The target is a Staphylococcus protein known as immunodominant antigen: MNQLVKVTLATGLALSAMVATTSSMTSNSTFIAHGSENIDYQVNGYTTDANDFILEPSFIEAVKNNNFVINGYNITGNEQQESSMIDIYDQIIAKTGEQTASMVDFEVKKGAVSKEALIEQYGQPIEKPFESAQGFDYRYHIGDNIVQYIVEDGYVKDVQINAENE

The starting design is a 67-residue minibinder: DEPVEVILTPRRLDNGRPAILIDILNADYELYRKIIKLFQQYYNRIKRSRKALEWFKDLLRDWLEEQ

Predicted structure:
Amino acid sequence: MNQLVKVTLATGLALSAMVATTSSMTSNSTFIAHGSENIDYQVNGYTTDANDFILEPSFIEAVKNNNFVINGYNITGNEQQESSMIDIYDQIIAKTGEQTASMVDFEVKKGAVSKEALIEQYGQPIEKPFESAQGFDYRYHIGDNIVQYIVEDGYVKDVQINAENE
Amino acid sequence: DEPVEVILTPRRLDNGRPAILIDILNADYELYRKIIKLFQQYYNRIKRSRKALEWFKDLLRDWLEEQ
Repeated sequence: MNQLVKVTLATGLALSAMVATTSSMTSNSTFIAHGSENIDYQVNGYTTDANDFILEPSFIEAVKNNNFVINGYNITGNEQQESSMIDIYDQIIAKTGEQTASMVDFEVKKGAVSKEALIEQYGQPIEKPFESAQGFDYRYHIGDNIVQYIVEDGYVKDVQINAENE
Repeated sequence: DEPVEVILTPRRLDNGRPAILIDILNADYELYRKIIKLFQQYYNRIKRSRKALEWFKDLLRDWLEEQ
């Protein structure tokens, strides 16, 4: 192995631009759920078997309210100092309790969500997309959560949700 | 060759809570996922303590050099 390694703590760095996107305000058009945000959004199994669910207003609203549930884990904040890292289906989960996780990283069906559709639904990311190892990282704040979309070859490949509510 | 580089950026969120952004360069997908797992394992501790974050920086560097 001839790889060199560099790990840096960035300090005092000014960000260029922040775009706050409240997508649930414009896309919550269901007649029954007008303004009510207690609805869980549940995903079970492989996320690569699902189509474009990350564009659904109900998904975005559930993430915003920390009511997104994946494979029995509610994605919500927790102050546990260490997490148990679990690989399940096509996801990585930072388990914090029997039915809770502070982070999920999941794959998206290739070709289901274009970069253009992502931006149309979520708006501009909070800063310029960063070229990561896996593509361009589009970051959003959705409620108290940091949500990241990795875009490769014009399509969303991966989603990471970090819950930062309490 | 470009080094595997990890950039850890402490942030304060609008709700007042601490966070750390992670940016990973020049790593293949398998290494990327391993880095994410290691980072997320300690995330809640390192976001709240500068001492823990410095410890994690050294841990991550040493761990990466063994990969």

The site has two parts. The target's N-terminal strand, around L4 to A10, pairs with binder strand 1 and lies against binder helix 2. The body of the target offers a broad surface of strands and loops, with hydrophobic side chains set among acidic and polar ones, and mainly meets binder helix 1 and strand 2. All structures here, and the direction of every change in binding, are computed predictions that no measurement has confirmed. Each variant is compared with its parent, the best design up to that point.

R61F replaces an arginine in helix 2 that only grazes target V5 and V7. The calculation disfavors it, and R61 stays. The variant cannot be placed reliably on the target, and such light contacts do not explain the loss.

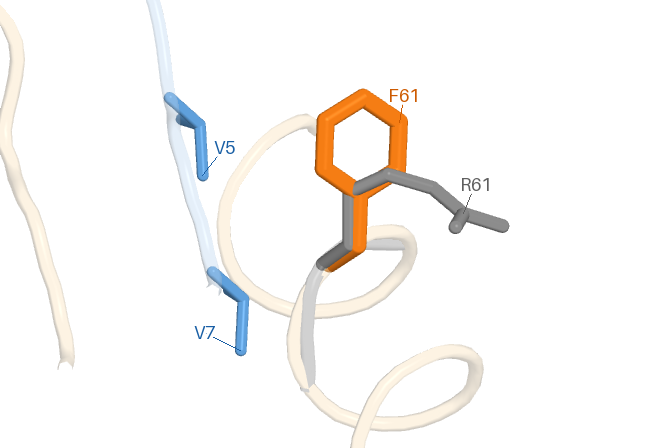
R61F is overlaid on the parent's pose near target V5 and V7, with the old side chain in gray, the new one in orange and target residues in blue. The close-ups each come from a single predicted structure, whose polar contacts are dashed; the description keeps to bonds found in a majority of the models.

R50N shortens and neutralizes another helix 2 arginine, this one at the fringe of target L9 and T11. The predicted loss is large, and the mutation is dropped. No dependable model of the complex results. Asparagine is a poorer helix former than arginine, so the cost may lie in the binder's own structure.

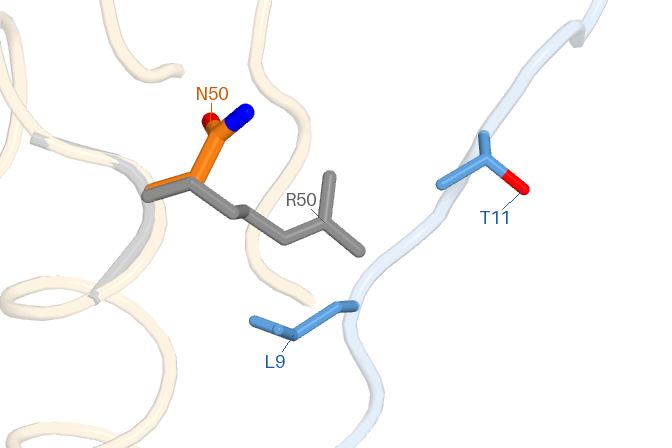
R50N is overlaid on the parent's pose beside target L9 and T11.

T9F puts an aromatic ring on strand 1, where the threonine rests against target A10. It is disfavored, so the threonine remains. The ring's position is uncertain, but a small, beta-branched residue may suit these paired strands better than a bulky one.

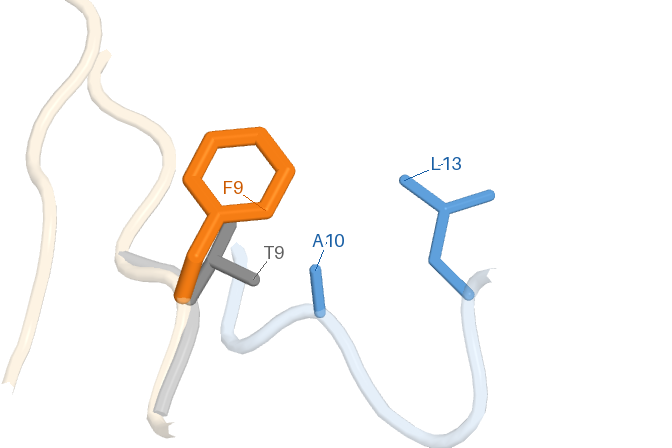
T9F is superimposed on the parent's pose, with target A10 and target L13.

P10R changes the next residue of strand 1, a proline in marginal contact with target A10. The calculation finds little difference, and the parent stands. Arginine supplies the backbone NH that proline lacks, and it forms backbone hydrogen bonds with target A10 and G12. Binder L13 also gains contact with target I146, while binder R48 loses its salt bridge to target E79. These changes may offset one another.

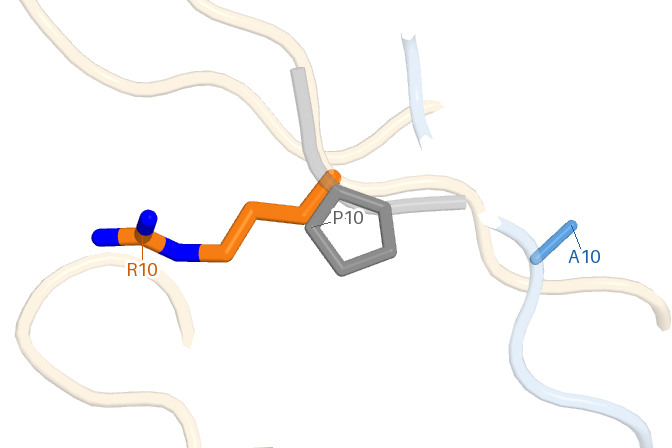
P10R is shown next to target A10.

In helix 1, K37F removes a lysine that forms a salt bridge with target D87 and leans on target I92. The result is a predicted loss, and K37 is retained. The new contacts cannot be assigned with confidence. Lysine probably suits this mixed patch because its aliphatic stem meets the isoleucine while its charged tip meets the aspartate, and phenylalanine could do only the first job.

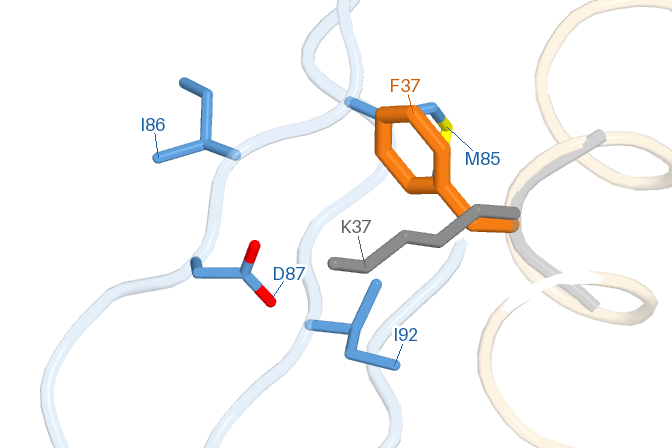
K37F is overlaid on the parent's pose among target M85, I86, D87 and I92.

L21W enlarges a strand 2 leucine that lies against target R139 and I146. This variant is favored by the calculation and becomes the parent. The tryptophan keeps target R139 and exchanges I146 for target I126 and E127, suggesting that a broad, flat ring covers these side chains better. Elsewhere, binder L13 meets target I146 and binder Y29 gains a hydrogen bond to target E107. Binder N15 loses its hydrogen bond to the target E164 backbone and binder R17 its salt bridge to target E79, so the effect may not be purely local.

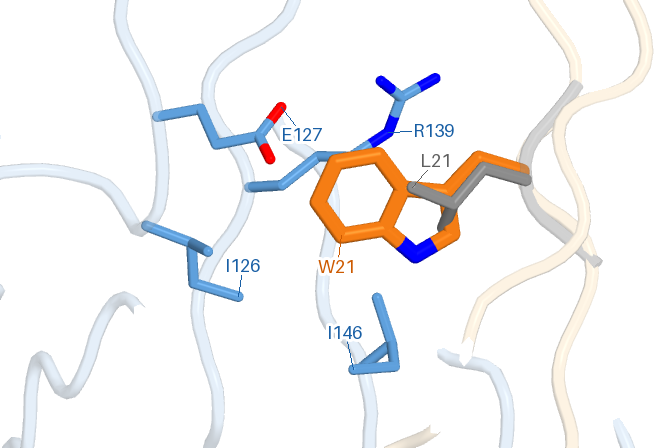
L21W is shown with target I126, E127, R139 and I146.

L8S alters a strand 1 leucine whose backbone hydrogen bonds to target T8 and A10 and whose side chain contacts target L9. The calculation strongly disfavors it, and the leucine stays. No reliable bound arrangement emerges. Serine could make the same backbone bonds, which suggests that the strand pairing also needs hydrophobic support from the side chain.

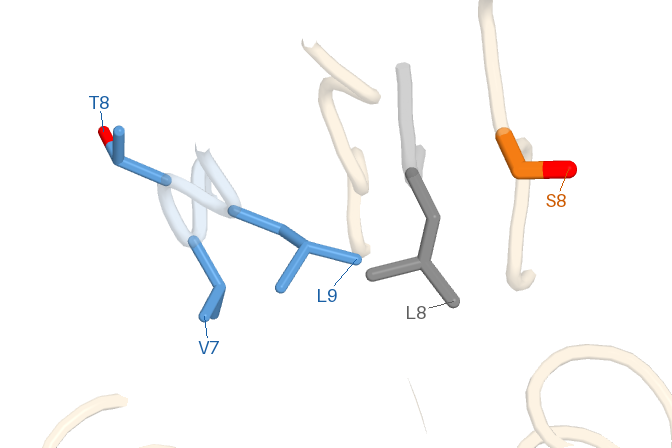
L8S is shown alongside target V7, T8 and L9.

R33E reverses the charge of a helix 1 arginine that pairs with target D87 and touches target I92. A large predicted loss follows, and the variant is set aside. Although its placement is unresolved, repulsion is a likely cause, since the mutation replaces a salt bridge with two neighboring carboxylates on an already acidic surface.

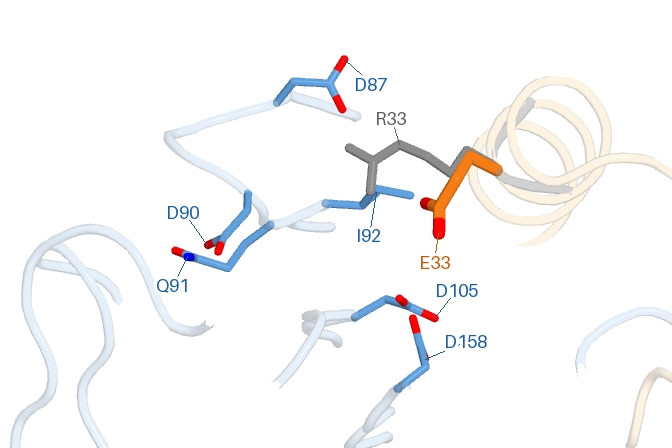
R33E is superimposed on the parent's pose near target D87, D90, Q91, I92, D105 and D158.

Further along helix 1, Q40Y replaces a glutamine that sits against target M85 and M103 and hydrogen bonds to target N162. It gives a predicted gain and is carried forward with L21W. The tyrosine contacts all three of those residues and adds target Q160, which becomes its hydrogen bond partner. The ring plausibly gives the methionines more nonpolar surface, while the hydroxyl preserves a polar link to the adjacent amides.

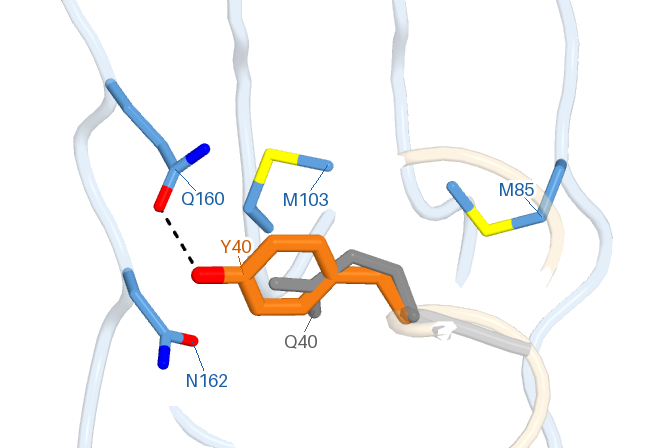
Q40Y is shown with target M85, M103, Q160 and N162.

L13D introduces a negative charge on strand 1, where the parent's leucine contacts target H141. It is strongly disfavored and is not kept. The aspartate's contacts are uncertain. The mutation probably costs hydrophobic contact, and it may also bring a carboxylate too near target E164, which this leucine touches in the starting design.

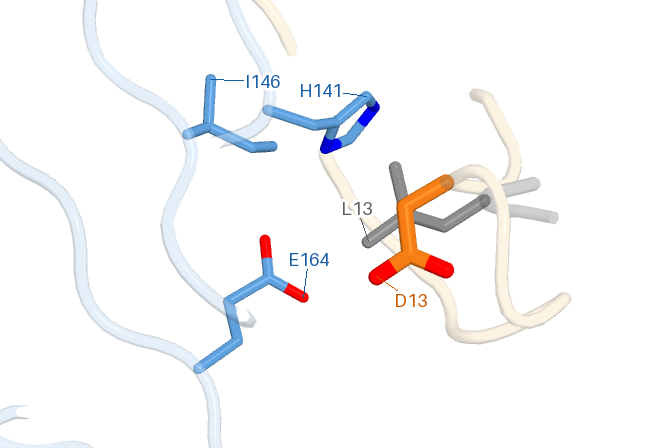
Binder L13D is shown near target H141, I146 and E164.

Y29S trims a helix 1 tyrosine that contacts target E107, Q134 and K157 and hydrogen bonds to target D158. The calculation returns a loss, so Y29 remains. Serine makes no consistent contact with the target and appears too short to reach it. Binder Y32 picks up target D105, but binder I24 loses its backbone hydrogen bond to target A133, and binder Q41 loses contact with target M85.

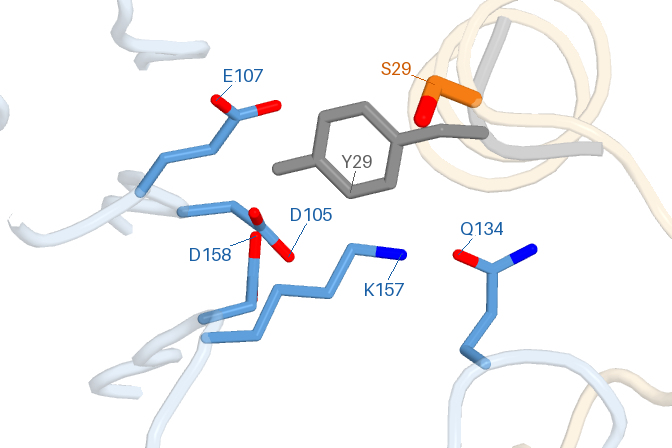
Y29S is shown with target D105, E107, Q134, K157 and D158.

E65R reverses a charge near the end of helix 2, where the glutamate lies against target V5. Predicted binding is essentially unchanged, and the parent is retained. Arginine keeps the same contact, while binder V4 loses one with target Q3. The valine probably meets the aliphatic part of either side chain, leaving the charge unimportant.

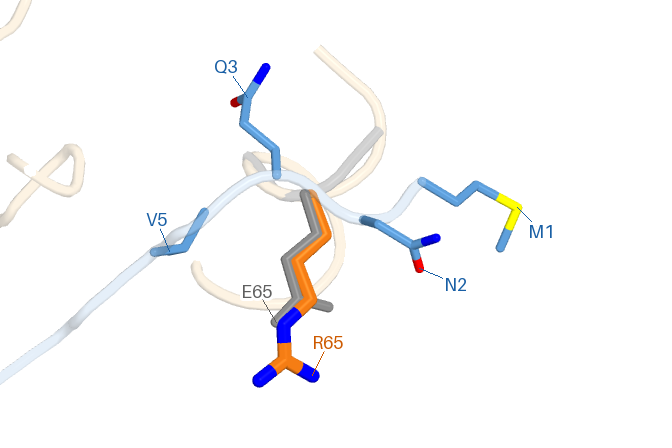
E65R is shown near target M1, N2, Q3 and V5.

A27I adds bulk to the loop before helix 1, where the alanine's backbone hydrogen bonds to target Q134. The predicted loss is large, and alanine is kept. The model gives no trustworthy view of the new contacts. A beta-branched side chain may crowd the loop or distort the conformation that presents its backbone to the target.

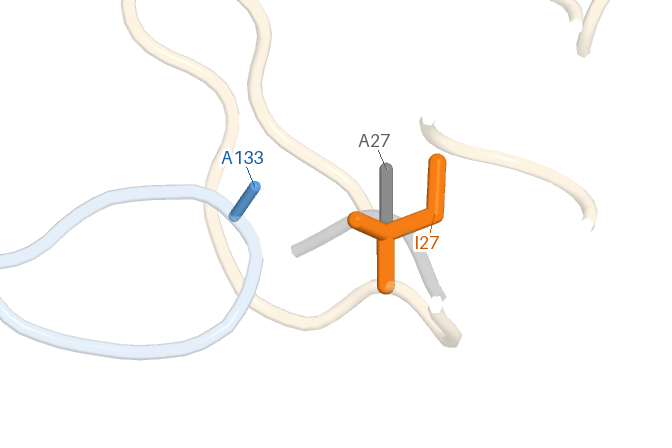
A27I is shown beside target A133.

Y43A removes a helix 1 tyrosine that both lies against target E164 and hydrogen bonds to it. The calculation strongly disfavors the variant, leaving the parent unchanged. Its bound geometry is unclear, but a methyl group is unlikely to replace the ring's surface and cannot replace the hydroxyl.

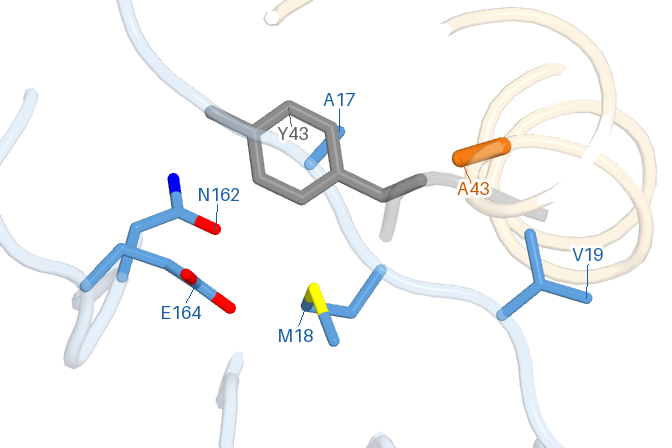
Y43A is shown with target A17, M18, V19, N162 and E164.

I22M changes a strand 2 residue whose link to the target is a backbone hydrogen bond with R139. It is favored by the calculation and joins L21W and Q40Y in the parent. Methionine makes the same bond and adds no others, so the contacts do not explain the gain. Its flexible side chain might fit better within the binder.

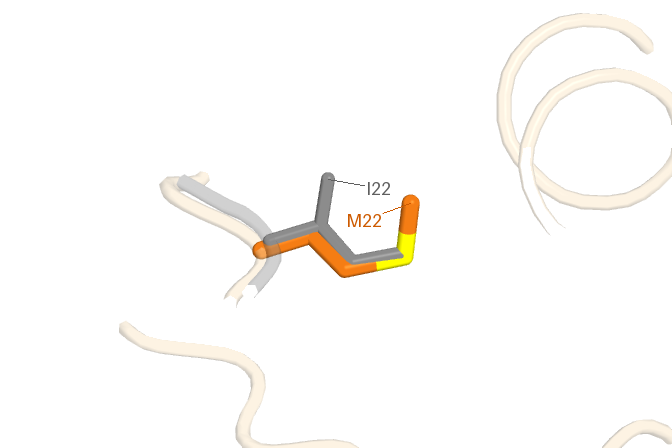
I22M is shown with no target residue close enough to draw.

Y40L replaces the tyrosine that contacts target M85, M103, Q160 and N162 and hydrogen bonds to Q160. It brings a large predicted loss, and Y40 stays. The leucine cannot be positioned with confidence. Glutamine and tyrosine both reach a target amide with a polar tip, so hydrophobicity alone seems insufficient here. Tyrosine may be preferred because it combines that reach with a broad ring.

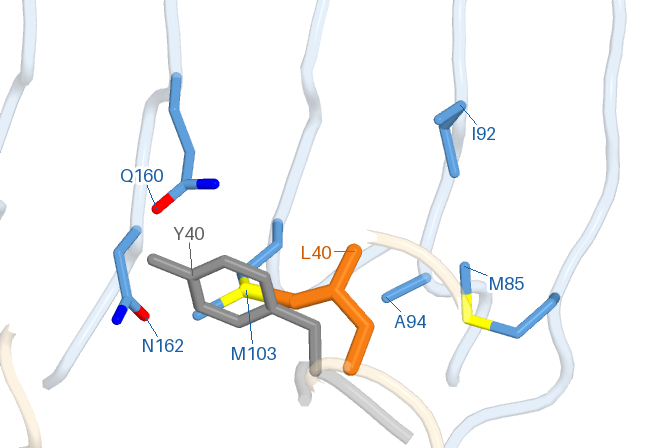
Y40L is shown among target M85, I92, A94, M103, Q160 and N162.

D1Y changes the binder's first residue, which has no persistent contact with the target. The calculation is indifferent to it, and it is not carried forward. Tyrosine also finds no lasting partner, which probably explains the neutral result, although binder R17 loses contact with target N165.

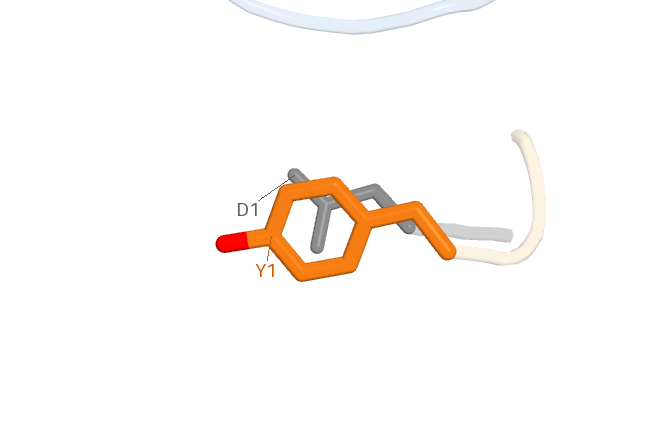
D1Y is shown with no target residue in drawing range.

D14L makes a binder loop residue hydrophobic, replacing an aspartate that just brushes target V19. The outcome is a predicted gain, and the mutation is kept. Leucine only skims target H141, and binder R17 loses contact with target N165, so direct contacts offer little explanation. Removing a negative charge near an acidic target surface may help.

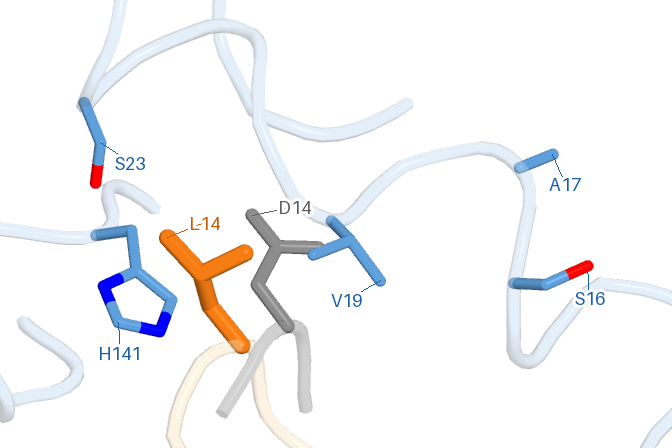
D14L is shown with target S16, A17, V19, S23 and H141.

The best design overall carries D14L, L21W, I22M and Q40Y, and the calculation strongly favors it over the start: DEPVEVILTPRRLLNGRPAIWMDILNADYELYRKIIKLFYQYYNRIKRSRKALEWFKDLLRDWLEEQ

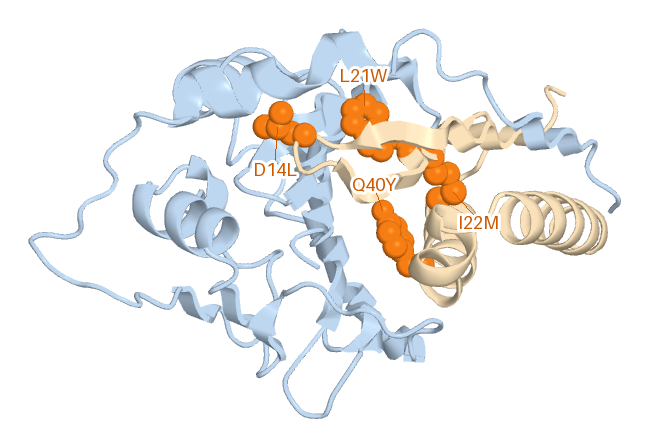
The final complex is shown with the target in pale blue, the binder in pale orange and the side chains that differ from the start as orange spheres.

Against this target, the predictions favor a binder that pairs with the N-terminal strand through the backbones of binder V4, V6 and L8, with helix 2 covering target V5, V7 and L9. Binder positions 8 and 13 do better with leucine than with the small polar or acidic residues tried. On the body of the target, the preference is for large aromatics that also carry a polar group: binder W21 against target I126, E127 and R139, binder Y29 reaching target D158, binder Y40 spanning target M85, M103 and Q160, and binder Y43 at target E164. Long, positive side chains at binder positions 33 and 37 suit the pairing of target D87 with I92. Methionine at binder position 22 and leucine at 14 are also favored, for reasons the contacts leave open.

The predictions argue against acidic residues at binder positions 13 and 33, shortening the tyrosines at 29 and 43, using leucine at 40, and adding bulk at 9 or 27. A hydrophobic neighbor on the target is not enough to justify phenylalanine, as binder positions 37 and 61 show. Binder positions 1, 10 and 65 tolerate the mutations tried, but sparse contact does not make a position free to change: binder R50 and R61 hardly meet the target in the starting design, yet the calculation prefers both to their replacements.